# Substitutions in an antibody Fv directed at a pentapeptide repeat protein

The site posed a mixed chemical problem: its loops interspersed greasy side chains with arginines, an acidic residue and exposed backbone. The target was a pentapeptide repeat-containing protein from Alphaproteobacteria, possibly a single domain of it. All structures and binding outcomes here were computed, and none was measured.

Target sequence: MRQLVRERPKPRVNISGAFIRRSGLEGADLSHADLSEADAANSSFRGADFENTNLRGTKLQGADLRDARNLTEEQIRSAVIDERTRLPDHLAHLSPGNS

Starting Fv: VH: QVQLVQSGAEVKKPGSSVKVSCKASGGSISRIDLSWVRQAPGQGLEWMGWILPILGVANYAQKFQGRVIITADESSNTAYMELNSLKSEDTAVYYCAKLDGFSLSKDEPEDDRNFNIWGQGTMVTVSS VL: DIVLTQTPLSLPVSLGDQASISCRSSQSVLDDDDEYLLHWYLQKPGQSPKLLIYKVSNRASGVPDRFSGSGSGTDFTLKISRVEAEDLGVYFCSQFQEDHSATFGAGTKLELK

Predicted starting complex, target first:
């Protein structure tokens, strides 16, 4: 028996390809948002909500993601990070790491 | 191009509140990175706080924390700044200004250089 | 917080004079991309501020080339090579911060002698 689970999604914010570098976006509601291919390098997302956020190809070099909520390993692996990217503790193993 | 039009001048008593409106045209208020800045007579400019409604972000300068509330109403395309517990020192012209620090999509014009778009200002006079 | 100190606070001129206005920051305003996020605005009487110079030296659209900006570190300068009547007003330097806030200098009033 096949289970169909379909929740009606929240209205989606589409900022795919956005240029949001060097921006303080602490606590932002990014749930269900499309940030694919956005340039968010050196931005702060401390405490932001990433539930079901599309981060494919999102530039997050130097970004601060500490205390980010609902952020997944798959989302980070789909994004572009560097050694300056600050990750939540449970994702710290994904850091390129070299000090 | 985005334009910002503010509500008219107000005269208030100490201890009351004021709510100044800022209506956008030529763009959606929800996608505008909007700051409120005030200027007391003969004085400089003072940043009060900021909102970006589509991302649910609003922040206030420490001086105004607890007294200022910045909101937006998407259906009327209007932002509001409410300042509570007014004092004579709050007598000022209050401006809304679009802060261009980034572009929210590739489908919108990139306009990310500064406070390039300002409302006309709203004089708020607080006197007994 | 960053404090911006402008000098002079009042600058009397004759039309045609060269004018120079200084802005000093209490700490470096260099961002992560090695850019100074320091801007200049002109406010004419009864008007909103208008952008003149962004990121130290870039003229905003429609600003005449008699306006120029320079500086680095903590010291920045706005120059007007030949003052015209429409240049009279109050000049503010400002610093854009990555938390979307701005800090402004106290202003320099450019006025006729």
């Amino acid at each position: 028996m096949r289970q169909l689970v379909r929740e009606r999604p929240k209205p989606r914010v589409n900022i795919s390809g956005a240029f949001i570098r060097r921006s303080g976006l602490e606590g932002a509601d990014l749930s269900h948002a499309d940030l694919s291919e956005a340039d968010a390098a050196n931005s702060s997302f401390r405490g932001a909500d990433f539930e079901n956020t599309n981060l494919r190809g999102t530039k997050l070099q130097g970004a601060d993601l500490r205390d980010a909520r609902n952020l997944t390993e798959e989302q980070i692996r789909s994004a572009v990070i560097d050694e300056r990217t600050r990750l939540p503790d449970h994702l710290a193993h994904l850091s390129p790491g070299n000090s | 191009q985005v334009q910002l039009v503010q509500s008219g001048a107000e005269v208030k008593k100490p201890g009351s509140s004021v709510k100044v409106s800022c209506k956008a045209s030529g763009g959606s208020i929800s996608r505008i990175d909007l700051s409120w800045v005030r200027q007391a007579p003969g004085q400089g400019l003072e940043w009060m706080g900021w909102i970006l409604p589509i991302l649910g972000v609003a922040n206030y300068a420490q001086k105004f924390q607890g007294r200022v509330i910045i909101t937006a109403d998407e259906s009327s395309n209007t932002a509001y700044m409410e300042l509570n517990s007014l004092k004579s020192e709050d007598t000022a012209v209050y401006y809304c200004a679009k802060l261009d620090g980034f572009s929210l999509s590739k489908d919108e014009p990139e306009d990310d250089r500064n406070f390039n778009i300002w409302g006309q200002g709203t004089m708020v006079t607080v006197s007994s | 917080d960053i404090v911006l100190t402008q000098t002079p606070l009042s600058l009397p001129v004759s039309l045609g004079d060269q004018a120079s206005i200084s802005c000093r920051s209490s700490q470096s305003v260099l961002d992560d991309d090695d850019e100074y996020l320091l801007h200049w605005y002109l406010q004419k009487p009864g008007q909103s501020p208008k952008l003149l110079i962004y990121k130290v030296s870039n003229r905003a659209s429609g600003v005449p080339d008699r306006f120029s900006g320079s500086g680095s570190g903590t010291d920045f300068t706005l120059k007007i090579s030949r003052v015209e009547a429409e240049d009279l007003g109050v000049y503010f330097c400002s610093q854009f911060q990555e938390d979307h806030s701005a800090t402004f200098g106290a202003g320099t009033k450019l006025e006729l002698k």

HC and LC mark the binder's heavy and light chains, each numbered sequentially, and unprefixed residues belong to the target. Each variant was made from the incumbent, the best design at that point, and compared with it.

## 1. HC positions 105 and 110

The first variant combined S to R at HC position 105 with E to D at HC position 110, both in CDR-H3. The serine had grazed S16 and A18, and the glutamate F19. Predicted affinity decreased. HC R105 only brushed G17, and HC D110 made no steady contact. The shorter acid may have fallen short of F19, but the substitutions were not separated.

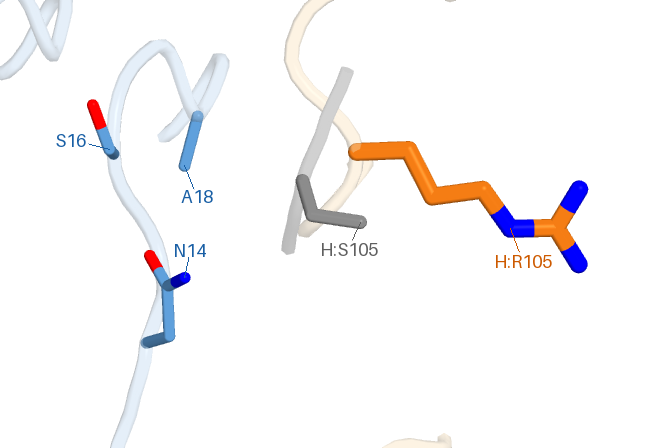
HC S to R at position 105 near target N14, S16 and A18, with the old side chain gray, the new one orange and target residues blue. The close-ups each come from a single predicted structure, whose polar contacts are dashed; the text counts only contacts that most of the models share.

## 2. HC positions 31 and 104

R to S at HC position 31 (CDR-H1) accompanied L to V at HC position 104 (CDR-H3). The arginine had skimmed N14 and I15, while the leucine packed against I15. The variant was predicted to bind far worse, and no reliable pose emerged. Shortening both side chains may have left I15 poorly covered.

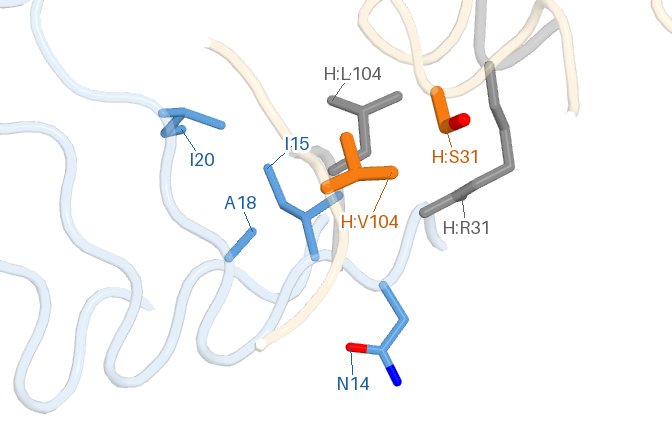
HC L to V at position 104 and R to S at position 31, with target N14, I15, A18 and I20.

## 3. LC positions 55 and 99

K to Y at LC position 55 (CDR-L2) was paired with D to E at LC position 99 (CDR-L3). The lysine had no steady partner, and the aspartate lightly touched G24. Predicted affinity was essentially unchanged, and the incumbent stayed.

LC Y55 also found no partner, while LC E99 packed against G24 but approached the like-charged E26. In a shifted pose, HC L55 reached I15 and L30, and HC N59 hydrogen-bonded to the G24 backbone. LC D33 lost its salt bridge to R22, and LC E98 its backbone bond to G24. Gains and losses apparently cancelled.

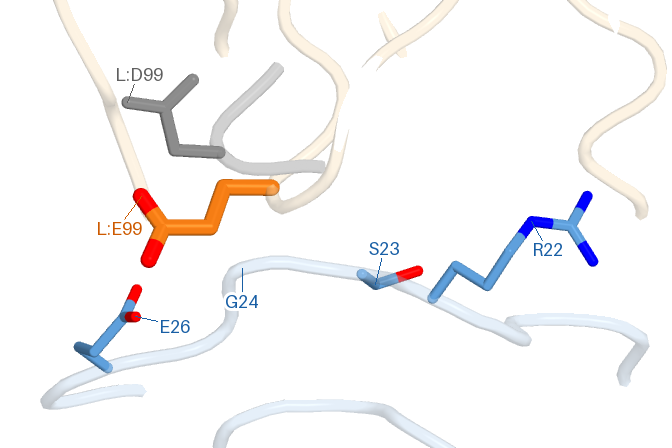
LC D to E at position 99, with target R22, S23, G24 and E26.

## 4. HC position 57 and LC position 31

This variant carried V to P at HC position 57 (CDR-H2) and D to L at LC position 31 (CDR-L1). The valine had rested on A28, and the aspartate had packed and formed a salt bridge with R22. The pair was predicted to destabilize the complex. HC P57 merely grazed G27, and LC L31 kept the packing without the charge pairing. Either loss could have contributed.

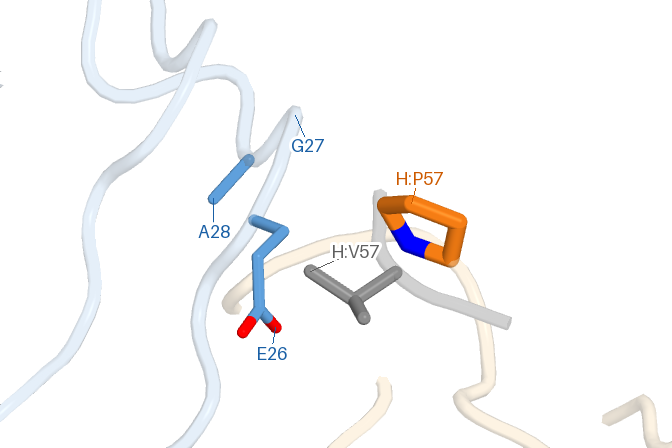
HC V to P at position 57, with target E26, G27 and A28.

## 5. HC position 57 and LC position 31

The same contacts with A28 and R22 were probed by V to S at HC position 57 and D to H at LC position 31. Binding was predicted to stay about level, so neither was adopted. HC S57 brushed L25 and A28, and LC H31 both packed on and hydrogen-bonded to R22. LC D33 lost its salt bridges to R21 and R22, which suggested that these charge pairs were not individually essential.

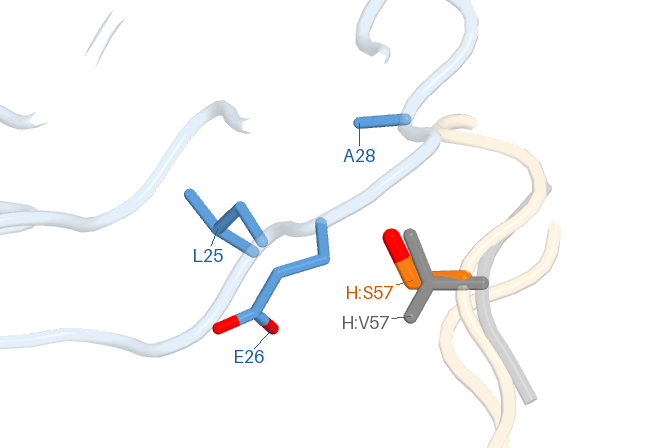
HC V to S at position 57, with target L25, E26 and A28.

## 6. HC positions 102 and 105

In CDR-H3, F to I at HC position 102 joined S to P at HC position 105. The phenylalanine had packed against I20, and the serine lay at the fringe of S16 and A18. The result was expected to be a weaker binder. HC I102 only skimmed F19, I20 and S23, whereas the proline kept the serine's light contacts. Loss of the broad aromatic face was the likelier cause.

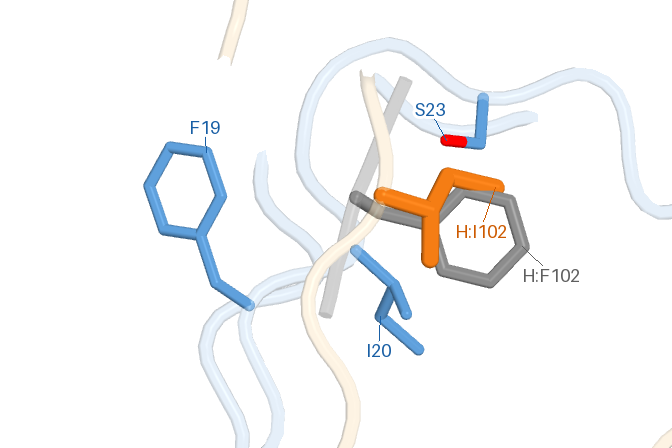
HC F to I at position 102, with target F19, I20 and S23.

## 7. LC position 99

D to I at LC position 99 alone replaced the aspartate that grazed G24. This substitution was expected to enhance affinity, and the variant became the incumbent.

LC I99 packed against R22 and S23 and formed a backbone-to-backbone hydrogen bond with R22. The pose shifted, giving HC L55 and HC N59 the same new contacts as in variant 3, while LC D31 and LC D33 lost their salt bridges to R22. An uncharged side chain probably allowed close packing without the repulsion from E26 that glutamate had faced.

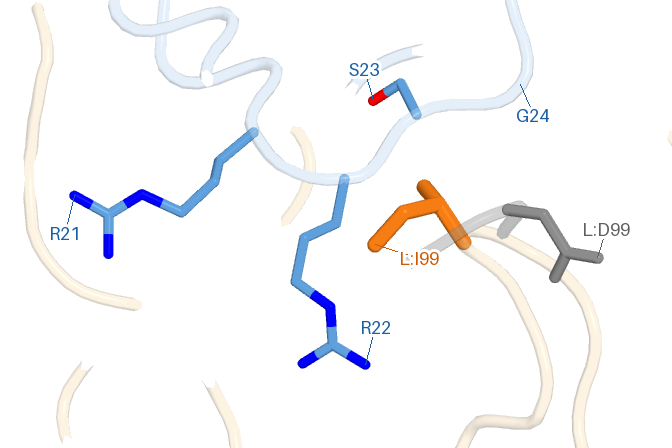
LC D to I at position 99, with the old binder laid onto the new pose beside target R21, R22, S23 and G24.

## 8. LC position 37

L to Y at LC position 37 (CDR-L1) replaced a leucine in slight contact with R22. The variant was predicted to bind worse. The tyrosine made no steady contact, and although LC D31 regained its salt bridge, HC R113 came close to the like-charged R22. The larger ring may have disturbed the residues around that arginine.

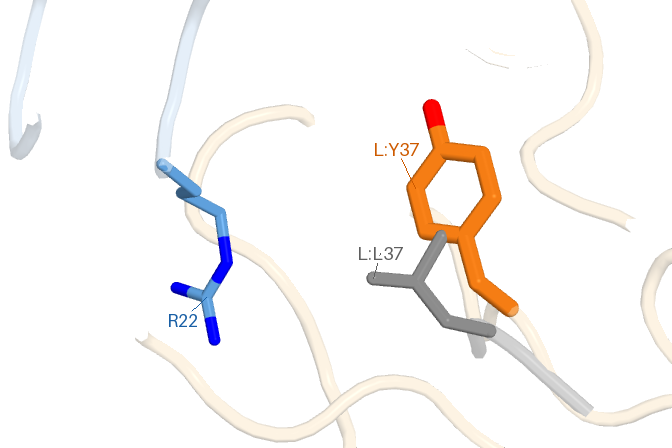
LC L to Y at position 37, with target R22.

## 9. HC position 31

R to F at HC position 31 removed the arginine that bordered N14 and I15. This was expected to reduce affinity. The ring found no steady partner, while HC D111 packed on F19 and HC R113 again neared R22. The arginine's light contacts may have mattered, but the contacts did not clearly explain the result.

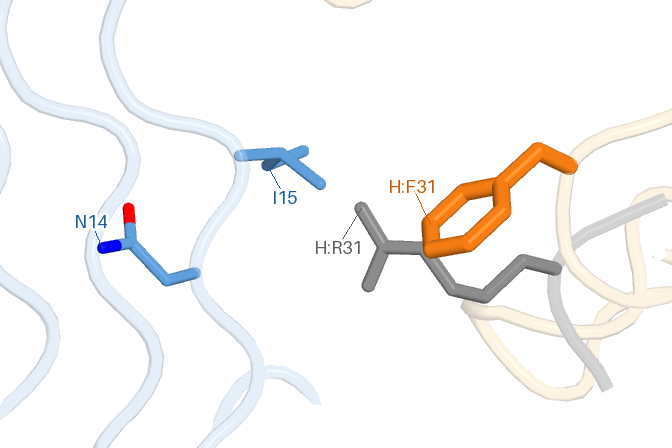
HC R to F at position 31, with target N14 and I15.

## 10. HC positions 103 and 105

S to D at HC position 103 came with S to L at HC position 105. The first serine had shared a backbone hydrogen bond with F19, and the second had grazed A18. Predicted affinity fell sharply. HC D103 lost that bond, HC L105 made no steady contact, and HC L55 lost its backbone bond to D29. Charge and bulk in this stretch plausibly disrupted the close backbone pairing.

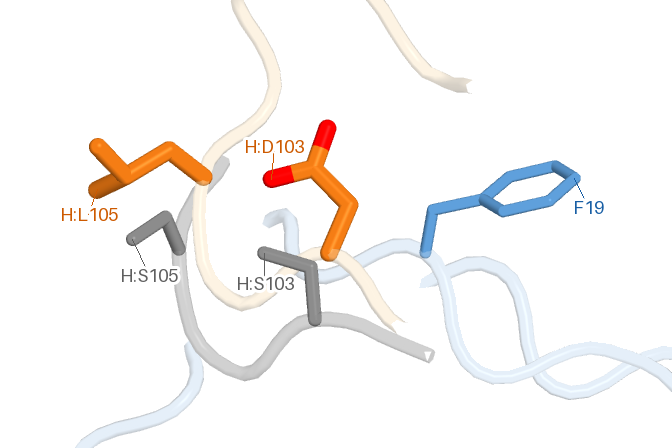
HC S to D at position 103 and S to L at position 105, with target F19.

## 11. HC positions 57 and 107

V to I at HC position 57 was combined with D to Y at HC position 107 (CDR-H3). The valine now lay against L25 and A28, and the aspartate had no steady partner. Little change in binding was predicted, and the incumbent stood. Isoleucine reproduced the valine's packing, and tyrosine remained unengaged, so the extra bulk seemed to add nothing.

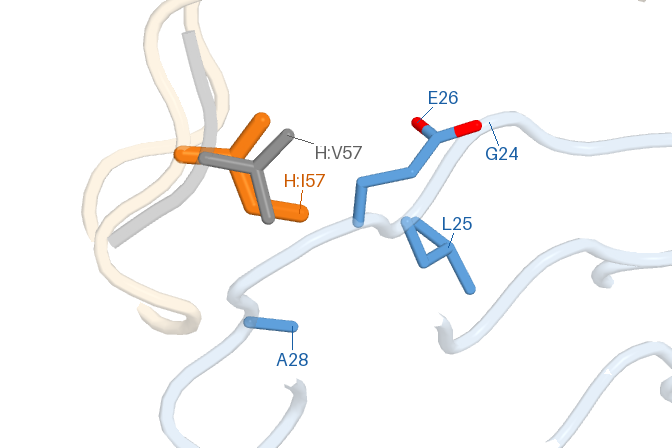
HC V to I at position 57, with target G24, L25, E26 and A28.

## 12. HC positions 33 and 105

D to R at HC position 33 (CDR-H1) accompanied S to R at HC position 105. The aspartate had lacked a steady contact, and the serine had brushed A18. Together they were predicted to stabilize the complex, and both were carried forward.

HC R33 hydrogen-bonded to S23, while HC R105 only grazed G17. HC W50 gained packing on G24, HC I54 moved from V13 to I15, and HC L55 lost its backbone bond to D29. The long reach of HC R33 offered the most plausible explanation, although it was never tested alone.

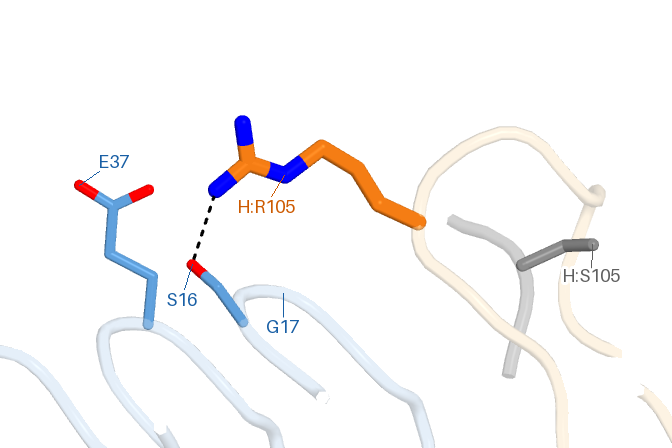
HC S to R at position 105, with the old binder laid onto the new pose beside target S16, G17 and E37.

## 13. HC positions 55 and 59

CDR-H2 received L to G at HC position 55 and N to Q at HC position 59. The leucine had covered V13, I15 and L30, and the asparagine had bonded to the G24 backbone. A much weaker binder was expected, and the complex could not be modelled with confidence. Glycine removed a hydrophobic anchor, and glutamine may have been too long for the hydrogen bond.

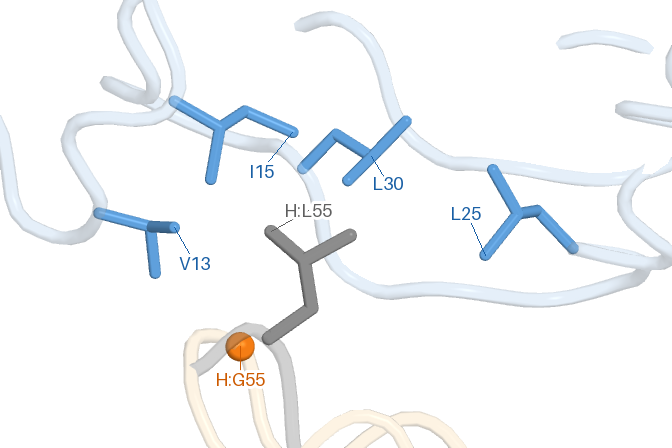
HC L to G at position 55, with target V13, I15, L25 and L30.

## 14. HC positions 103 and 105

S to A at HC position 103 was paired with R to P at HC position 105. The serine had made the backbone bond to F19, and the arginine had skimmed G17. Predicted affinity increased, making this variant the incumbent. HC A103 preserved the bond, which needed no hydroxyl, and HC P105 packed against G17. Proline may have fitted the surface left open by glycine, though it had not rescued variant 6 and shared any credit with alanine.

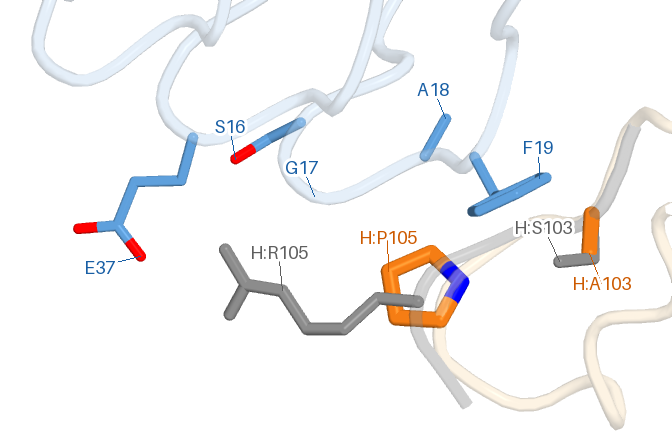
HC R to P at position 105 and S to A at position 103, with target S16, G17, A18, F19 and E37.

## 15. HC positions 57 and 105

V to I at HC position 57 came with P to I at HC position 105. The valine had packed on L25 and A28, and the proline on G17. The complex was predicted to be strongly destabilized. HC I57 kept its packing, but HC I105 lost steady contact, HC R33 lost its bond to S23, and HC I54 slid back to V13. Since HC I57 had been tolerated in variant 11, replacing proline was the likelier cause.

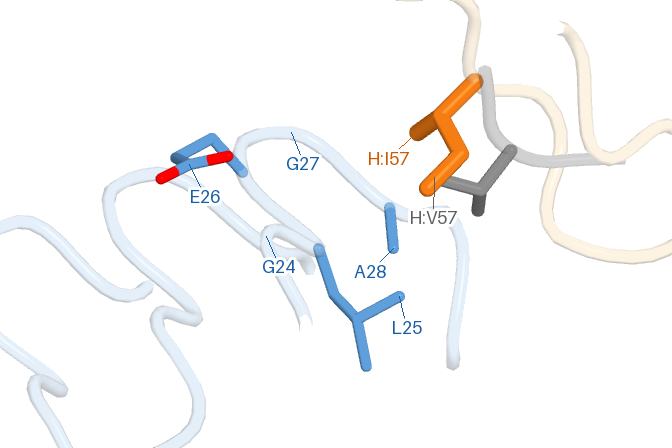
HC V to I at position 57, with target G24, L25, E26, G27 and A28.

## The final design and what the predictions favored

Variant 14 was the best overall, with a confidently modelled interface and far better predicted binding than the start. It carried D to R at HC position 33, S to A at HC position 103, S to P at HC position 105 and D to I at LC position 99.

Final Fv: VH: QVQLVQSGAEVKKPGSSVKVSCKASGGSISRIRLSWVRQAPGQGLEWMGWILPILGVANYAQKFQGRVIITADESSNTAYMELNSLKSEDTAVYYCAKLDGFALPKDEPEDDRNFNIWGQGTMVTVSS VL: DIVLTQTPLSLPVSLGDQASISCRSSQSVLDDDDEYLLHWYLQKPGQSPKLLIYKVSNRASGVPDRFSGSGSGTDFTLKISRVEAEDLGVYFCSQFQEIHSATFGAGTKLELK

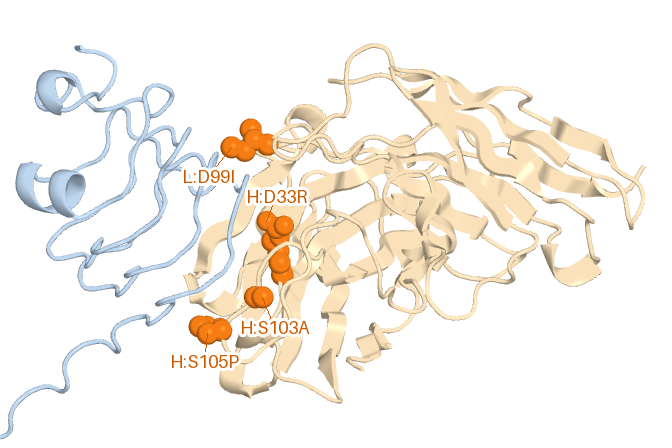
The final complex, with the target pale blue, the binder pale orange and side chains that differ from the start as orange spheres.

The predictions favored hydrophobic cover for the target's greasy residues: HC I54, HC L55 and HC L104 on I15, aromatic HC F102 on I20, and valine or isoleucine at HC position 57 against L25 and A28. In CDR-H3, they favored a small, neutral HC residue 103 pairing with the F19 backbone, and proline at HC position 105 against G17.

Along R22 to G24, the preferred design used nonpolar LC I99, the only substitution predicted to help on its own, together with hydrogen bonds from HC R33 to S23 and from HC N59 to the G24 backbone. Salt bridges to R22 appeared dispensable.

The predictions disfavored aromatic replacements at HC position 31 and LC position 37. Paired substitutions also argued, less directly, against trimming the hydrophobic anchors, placing an acid at HC position 103, or putting leucine or isoleucine at HC position 105.